The target is a SAM-dependent methyltransferase from Streptomyces.

Target sequence: MTTNGEAATSGEADAGAAARQRTAARKPTVARERTLAREQTVARERTVAQERTAGRAPGVQPYYARSAEALAERYESLRFETVHEHFLPLLPAAPARVADIGAGTGRDAAALAALGHEVTAVEPVPELRRVARRLHPSPAIRWLADSLPALPRLDGAAGAFDAILLSAVWMHLDAPDRPAAMRRLHTLLAPGGRLLISLRHGPPPEDRRMYDIPAPETVTLATHHDLRPLQQTTATDHLGRDTVHWSSLAFEKERA

Starting nanobody, numbered sequentially along its chain: QVQLVETGGGLVQAGGSLRLSCAASGNSISNFAMGWYRQAPGKQRELVAAITIFDSLDYADSVQGRFTISRDNAKNAVYLQMNSLTPEDTAVYFCNAHGLPGPGQPRAESYWGQGTQVTVSS

This is the structural model for those sequences.
């Protein structure tokens, strides 16, 4: 399954996050509407018909190309340190090897590189990779055309990453893909490495395959795959819809 | 504080080869991710090849299999071997270094050379 490239569509709450996390002063972020994923993807036929029945979209490139520039403008206006404030203390000391899976327009990959890390940025949509390379030219970022759950371009990379970031990616995985992805992510982490997941909650949009996955199910799944929970926080979506909120989930692989 | 100087550019016939060199001074390249970029007239600068602090390699699709990046830490230099050149490879080629954040600096800095012209004629 190719998850859509709905890159991180999140605003992080500011210093008042605790109150928003508890009593839900809900500020809706306008959900990113995907006008016609189906229209543009019909021309890309390898798996498109199966995607409409199975919820996968490896052939949605023209749709994402039309969205990529608008999403880039919006996401590039947000700072990594604000969006992922809860992950900052959990990152390894630089230099380290970090993966950004579902890197989208490259905002987070570029910030991780600026912190001094070697970044492997994984993004299946070529139009998004082109935008990201243009906006964030850095020799510290290696771009891979690949996707969860299998990540075949990372065969041979067992234990390679001190941290793996999934920002706004997990909610695109269907039920059978989630255990496969978690198993793969565990294999790719170095001992003591950390998995960092930003997870969208709220009604799925109609124009794009997305699942409303409870944070406790993700925590249980990670624990079954020998990833110890470190942290879980929630925040409202400052850029839009009252019905959308986010979980920041962190896990650690046992040291050898 | 890191200075980068590119050499080895010039005019070459299509199908030919060139080797670019990037000499670094002021700091050791072993602490940097190093890259070669190019910019053709009227186009944006694009990555050609990179070698990370951990010696992982990355290449633009358009040069994969034709270009090779390498570094020699003893000479404090980075190289780009360019084979099977085509007119589309014509550009100014720049060396780049991306290092670690310094004390009191929250983000790493990038350092650029002045560039060397490569012209590939048909």
């Amino acid at each position: 399954m190719t998850t859509n490239g709905e890159a991180a569509t999140s605003g992080e709450a500011d210093a008042g996050a605790a109150a928003r996390q508890r009593t839900a002063a809900r500020k809706p972020t306008v959900a990113r509407e995907r006008t016609l994923a189906r229209e543009q993807t019909v021309a890309r036929e390898r798996t498109v018909a199966q995607e409409r029945t199975a919820g996968r979209a490896p052939g949605v490139q023209p749709y994402y190309a039309r969205s990529a520039e608008a999403l880039a403008e919006r996401y590039e206006s947000l700072r990594f340190e604000t969006v992922h404030e809860h992950f900052l203390p959990l990152l390894p000391a630089a230099p380290a090897r970090v993966a950004d899976i579902g890197a989208g327009t490259g905002r987070d990959a570029a910030a991780l590189a600026a912190l001094g890390h070697e970044v492997t940025a994984v993004e299946p949509v070529p139009e998004l990779r082109r935008v990201a390379r243009r906006l964030h030219p850095s020799p510290a970022i290696r771009w891979l055309a690949d996707s969860l759950p299998a990540l075949p371009r990372l065969d041979g990379a067992a234990g390679a990453f001190d941290a793996i970031l999934l920002s706004a990616v997990w909610m695109h995985l269907d039920a059978p893909d989630r255990p496969a992805a978690m198993r793969r992510l565990h294999t790719l982490l170095a001992p003591g490495g950390r998995l960092l997941i930003s997870l969208r909650h709220g009604p799925p949009p109609e124009d794009r395959r997305m699942y409303d996955i409870p944070a406790p199910e993700t925590v249980t799944l990670a624990t079954h795959h020998d990833l110890r929970p470190l942290q879980q926080t929630t925040a409202t979506d400052h850029l839009g819809r009252d019905t959308v909120h986010w979980s920041s989930l962190a896990f650690e692989k046992e040291r050898a | 504080q890191v200075q980068l100087v590119e050499t080895g550019g010039g005019l070459v016939q299509a199908g030919g080869s060139l080797r670019l060199s990037c000499a670094a001074s002021g700091n050791s390249i072993s602490n940097f991710a190093m890259g070669w970029y190019r910019q053709a007239p009227g186009k944006q600068r694009e990555l050609v090849a990179a070698i990370t602090i951990f010696d992982s390699l990355d290449y633009a699709d358009s040069v994969q299999g034709r270009f090779t990046i390498s570094r020699d830490n003893a000479k404090n230099a980075v190289y780009l071997q360019m084979n099977s050149l085509t007119p589309e490879d014509t550009a100014v080629y720049f060396c780049n270094a991306h290092g670690l954040p310094g004390p009191g600096q929250p983000r790493a800095e990038s350092y650029w050379g002045q560039g060397t012209q490569v012209t590939v004629s048909s």

All structures here are computed, so every effect on binding is a prediction and not a measurement.

What does F54W/G99A do to the starting design, the first baseline? The binder's Phe54, in CDR2, rests on target Pro95, Ala96, Arg97 and Glu118, while Gly99, in CDR3, grazes target Gly116. Predicted affinity decreases sharply. No reliable complex emerges, perhaps because one of the larger side chains lacks room.

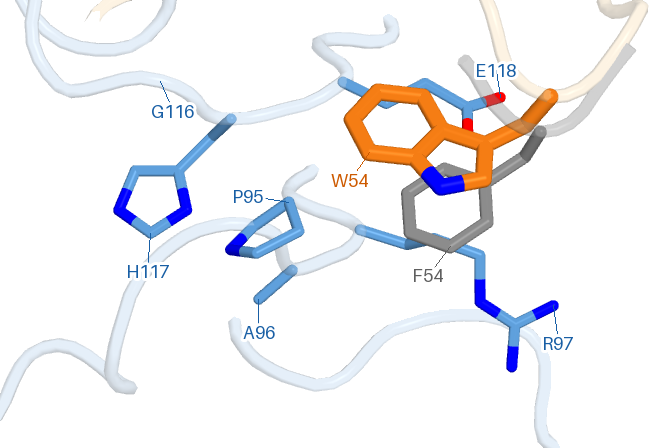
F54W is shown near target Pro95, Arg97 and Glu118, with the old side chain gray, the new one orange and target residues blue. These views use one predicted model apiece and draw its polar contacts as dashes; the text goes by what most predictions agree on, which may be fewer bonds.

How does F54K/L100W fare? Phe54 changes again, along with Leu100 in CDR3, which contacts target Ala94, Pro95 and Gly116. The design underperforms badly in silico, with no dependable pose. Lysine gives up the aromatic face beside target Arg97, and tryptophan may overfill the leucine's site.

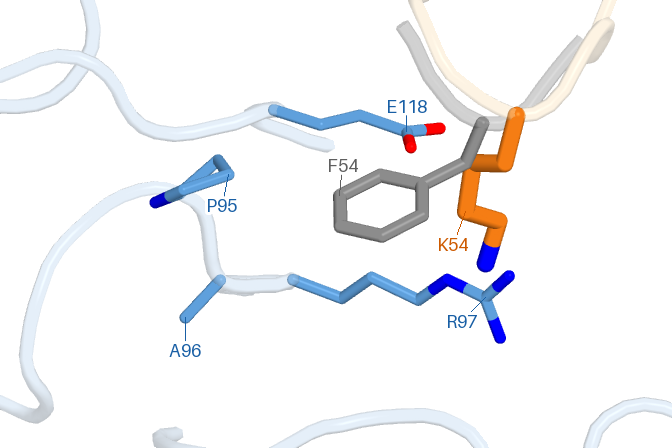
F54K is overlaid on the baseline pose near target Pro95, Arg97 and Glu118.

What follows from T52S/D58P, both in CDR2? Thr52 hydrogen-bonds to target Glu118, and Asp58 forms a salt bridge with target Arg133 and leans on Arg142. The design is predicted to bind far more weakly, and its placement is uncertain. Serine keeps a hydroxyl, but proline lacks both the charge and a backbone NH, making it the likelier culprit.

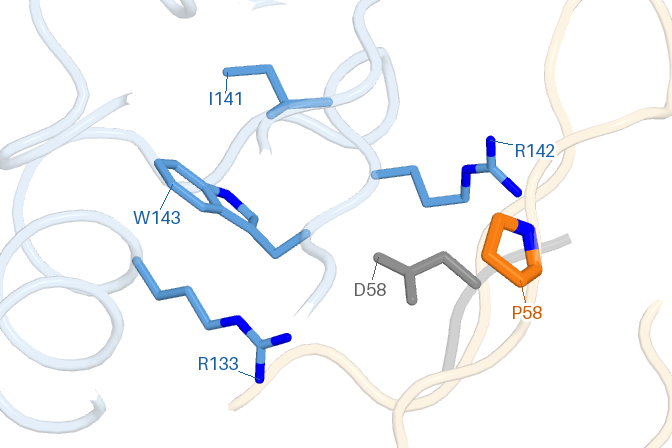
D58P appears with target Arg133, Ile141, Arg142 and Trp143.

What about A50K/L100Q? Ala50, in CDR2, sits against the target's loop residue Pro139, and Leu100 against target Ala94, Pro95 and Gly116. Predicted affinity decreases steeply, with no clear docking position. Both mutations bring polar groups to nonpolar contacts, where shedding water may go unrewarded.

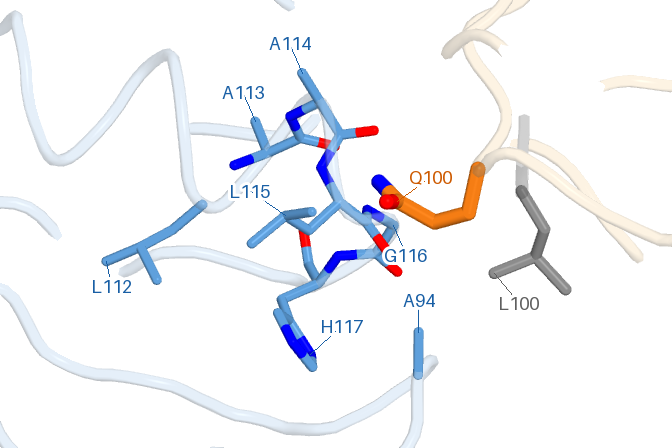
L100Q is overlaid on the baseline pose near target Ala94, Leu115 and Gly116.

How does A50L/R107M compare? Ala50 touches target Pro139, while Arg107, in CDR3, pairs with target Glu81 and contacts Ala114. This design underperforms by a wide margin in silico and has no trustworthy pose. Leucine may crowd the proline. Methionine also gives up the salt bridge, but this pair cannot show whether that matters.

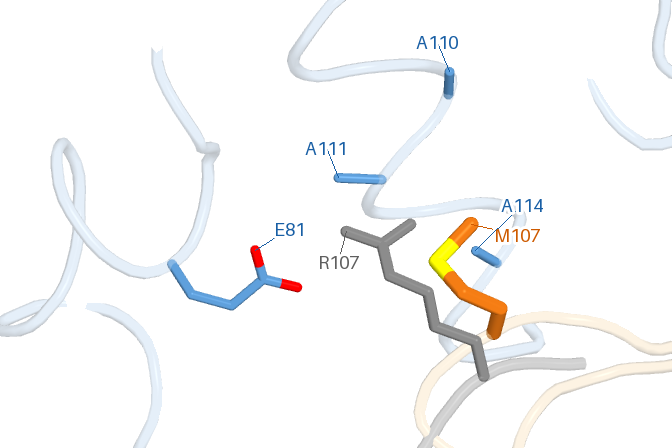
R107M is overlaid on the baseline pose near target Glu81 and Ala114.

What happens with A50M/D58G? These replace the alanine against target Pro139 and the aspartate that meets target Arg133 and Arg142. Much weaker binding is predicted, and the complex is unresolved. Lysine, leucine and methionine at binder position 50 all accompany losses, suggesting limited space, though removing the aspartate could suffice here.

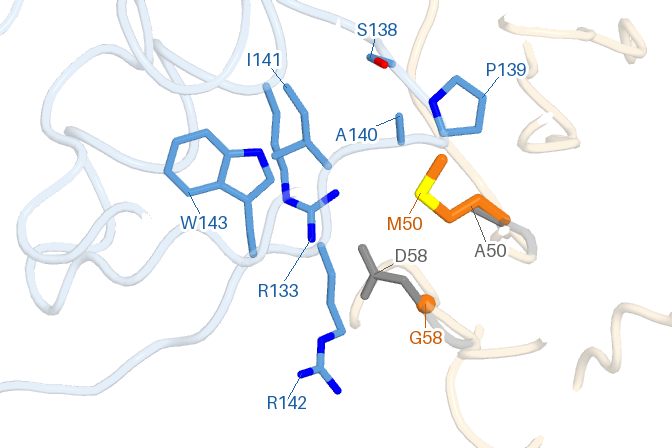
A50M/D58G is overlaid on the baseline pose near target Arg133, Pro139 and Arg142.

Where does G35K/L100A lead? Gly35, listed here with CDR1, brushes target Pro139, and Leu100 covers target Ala94, Pro95 and Gly116. Predicted affinity decreases greatly, leaving no credible binding mode. Lysine may not fit in the glycine's place, and alanine may be too short to reach the leucine's partners.

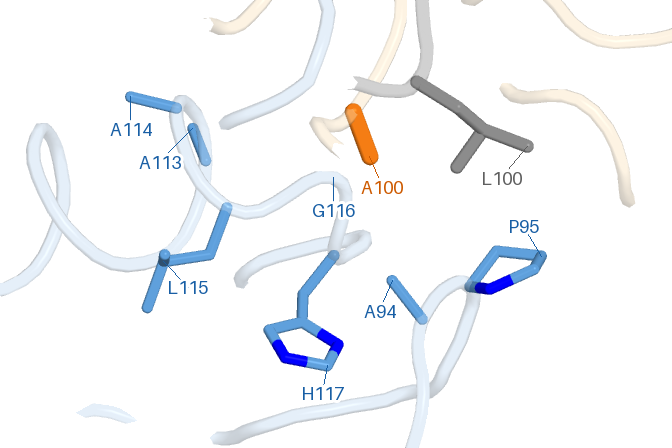
L100A is overlaid on the baseline pose near target Ala94, Pro95 and Gly116.

What is the effect of S56A/A108F? Ser56, in CDR2, hydrogen-bonds to target Glu118. Ala108, in CDR3, touches target Ala114, and their backbones share a hydrogen bond. The design underperforms heavily in silico, without a settled pose. The serine's hydroxyl is gone, and a phenyl ring could push the backbones apart.

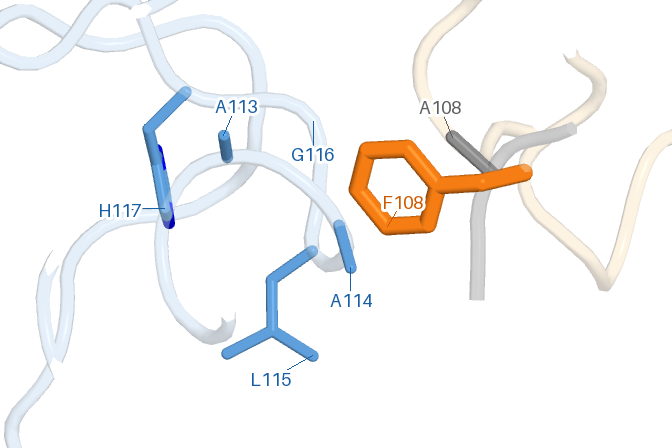
A108F is overlaid on the baseline pose near target Ala113, Ala114 and Leu115.

How does A33Y/D58Y perform? Ala33, in CDR1, lies against target Pro139 and Ala140, and Asp58 pairs with target Arg133. The design is predicted to bind much more weakly, and cannot be placed reliably. Either crowding at the target's loop or the missing negative charge could explain it.

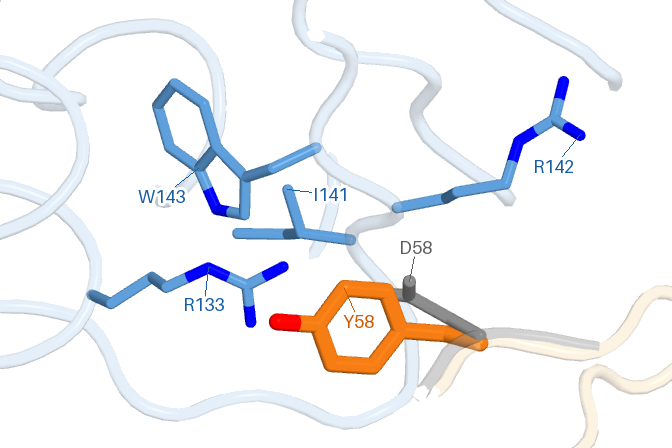
D58Y is overlaid on the baseline pose near target Arg133, Arg142 and Trp143.

What comes of G35H/L57Q? Gly35 only skims target Pro139, as Leu57 in CDR2 does target Arg142. Predicted affinity decreases sharply, with no convincing complex. Such light contacts explain little, although histidine, like lysine, may need space that position 35 lacks.

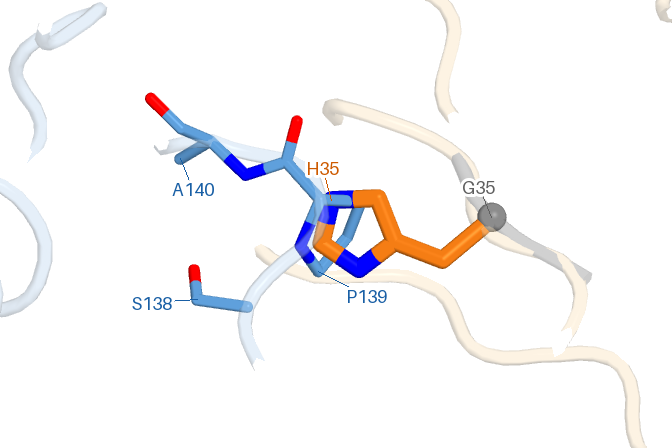
G35H is overlaid on the baseline pose near target Ser138, Pro139 and Ala140.

What does I53R/R107I bring? Ile53, in CDR2, has no lasting contact with the target, while Arg107 meets target Glu81 and Ala114. Predicted affinity increases greatly, and this design becomes the baseline.

Arg53 now lies against target Pro95 and hydrogen-bonds to the backbone of target Gly116. Ile107 keeps the contact with the target's helical Ala114, so the Glu81 salt bridge appears dispensable. Elsewhere, the binder's Asp58 gains a hydrogen bond to the backbone of target Trp143, and framework Leu47 settles against target Pro137 and Ser138. The binder's Tyr37 loses its hydrogen bond to target Ser138 and its contact with Pro139, and Phe54 leaves target Pro95. Arginine's reach and hydrogen-bond donors plausibly put an idle position to work, but neither mutation is tested alone.

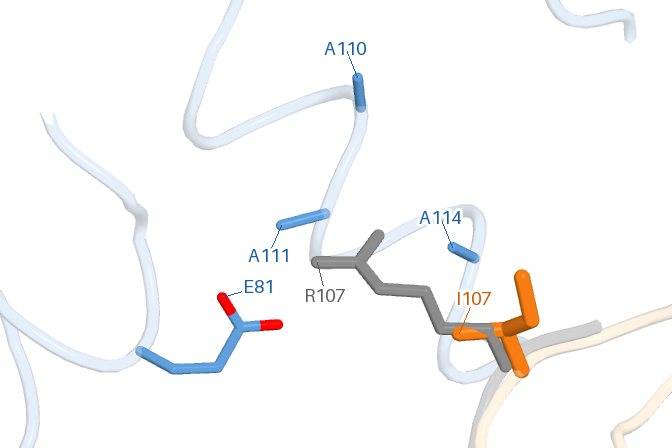
R107I appears with target Glu81, Ala110, Ala111 and Ala114.

How does F54R/H98L fare on this baseline? Phe54 rests on the target's strand residues Arg97 and Glu118. His98, in CDR3, hydrogen-bonds to the backbone of target Ala113 and touches Pro139. The design underperforms severely in silico, with no reliable pose. Leucine's side chain cannot make that bond, and the new arginine may be repelled by target Arg97.

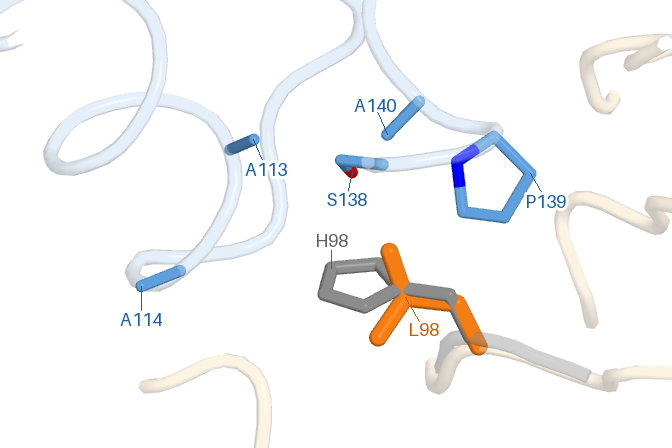
H98L is overlaid on the baseline pose near target Ala113 and Pro139.

What about F54I/S56A? Phe54 contacts target Arg97 and Glu118, and Ser56 hydrogen-bonds to that same glutamate. Far weaker binding is predicted, with the pose in doubt. Isoleucine is nonpolar but lacks a flat ring, so shape may matter at position 54, although the lost hydroxyl could also be responsible.

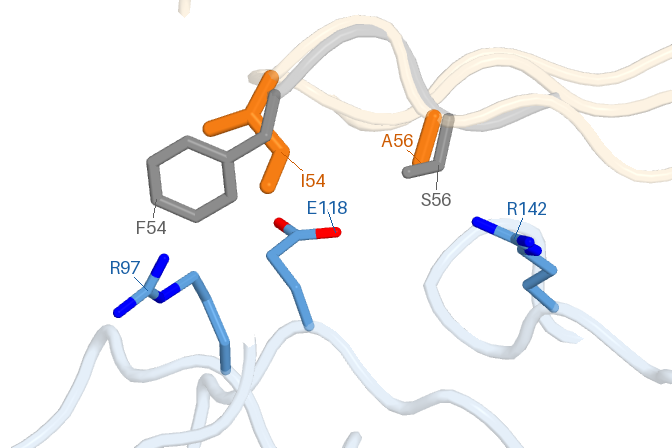
F54I/S56A appears with target Arg97, Glu118 and Arg142.

What happens with F32Y/L100V? Phe32, in CDR1, makes no persistent target contact, while Leu100 touches target Ala94, Pro95 and Gly116. The design is predicted to bind more tightly and becomes the baseline, carrying both mutations forward with I53R/R107I. Val100 keeps the same partners and Tyr32 gains no steady ones, so the contacts do not explain the gain. Valine may suit this loop surface by being compact and nonpolar, yet larger than alanine.

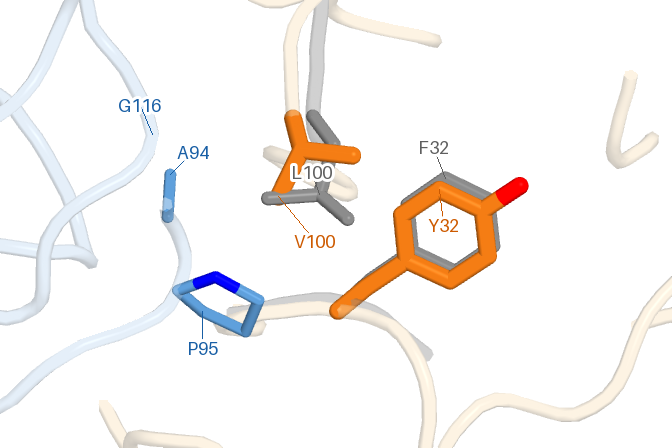
F32Y/L100V is shown with target Ala94, Pro95 and Gly116.

How does G99A/A108L compare? Gly99 grazes target Gly116, and Ala108 shares a backbone hydrogen bond with target Ala114. Predicted affinity decreases steeply, and no dependable complex forms. As with the earlier mutations at these positions, added bulk may keep CDR3 from lying close to the target's helix.

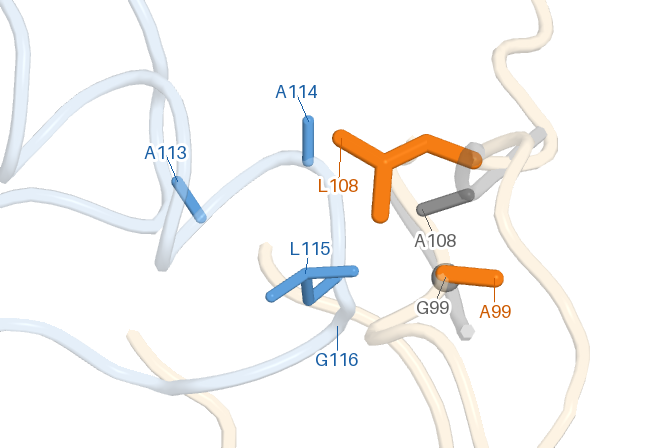
G99A/A108L is overlaid on the baseline pose near target Ala114, Leu115 and Gly116.

What does D58T/I107V do? Asp58 pairs with target Arg133, leans on Arg142 and hydrogen-bonds to the Trp143 backbone, while Ile107 touches target Ala114. The design underperforms substantially in silico. Val107 still reaches Ala114, but Thr58 only brushes target Ile141, Arg142 and Trp143. The binder's Tyr37 gains a hydrogen bond to the backbone of target Pro137, and Leu47 loses target Ser138. The aspartate's lost bonds are the likeliest cause, consistent with the results for proline, glycine and tyrosine there.

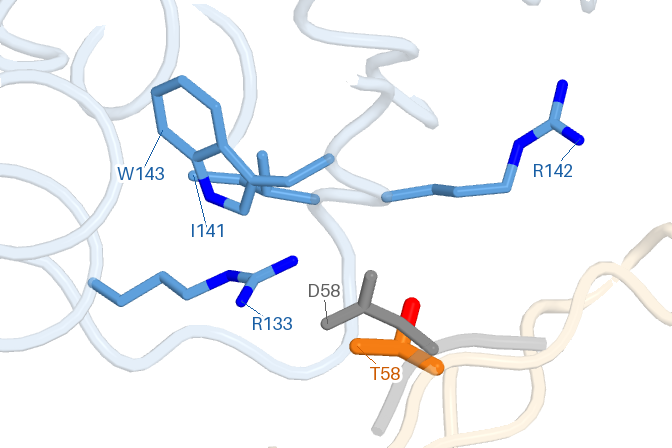
D58T appears with target Arg133, Ile141, Arg142 and Trp143.

The best design overall is F32Y/I53R/L100V/R107I, which has a confidently modeled interface and far outperforms the start in silico. In this model, the binder's Arg53 touches target Pro95 and forms a salt bridge with Glu118, while Ser56 rests on target Arg142.

Final sequence: QVQLVETGGGLVQAGGSLRLSCAASGNSISNYAMGWYRQAPGKQRELVAAITRFDSLDYADSVQGRFTISRDNAKNAVYLQMNSLTPEDTAVYFCNAHGVPGPGQPIAESYWGQGTQVTVSS

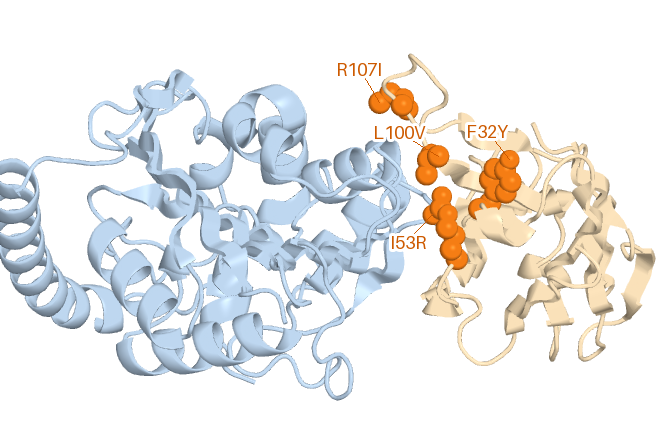
The whole final complex shows the target in pale blue and the binder in pale orange, with side chains that differ from the start as orange spheres.

Along the target's strands, the predictions favor a CDR2 with complementary charges and hydrogen bonds. Binder Asp58 meets target Arg133 and the Trp143 backbone, Thr52 and Arg53 engage target Glu118, and Phe54 lays its ring against target Arg97, with Ser56 retained nearby.

Around the target's Pro137 to Ala140 loop, they favor small side chains at binder positions 33, 35 and 50, with framework Tyr37 and Leu47 alongside. In CDR3, they favor His98 bonding to target Ala113, nonpolar Val100 and Pro101 over target Pro95 and Leu115 respectively, Ile107 against target Ala114, and compact Gly99 and Ala108.

The predictions argue against enlarging the small residues, neutralizing Asp58, replacing Phe54 or His98, removing the Ser56 hydroxyl, or making position 100 polar, very large or very small. Because every mutation comes with a partner, each of these preferences remains an inference.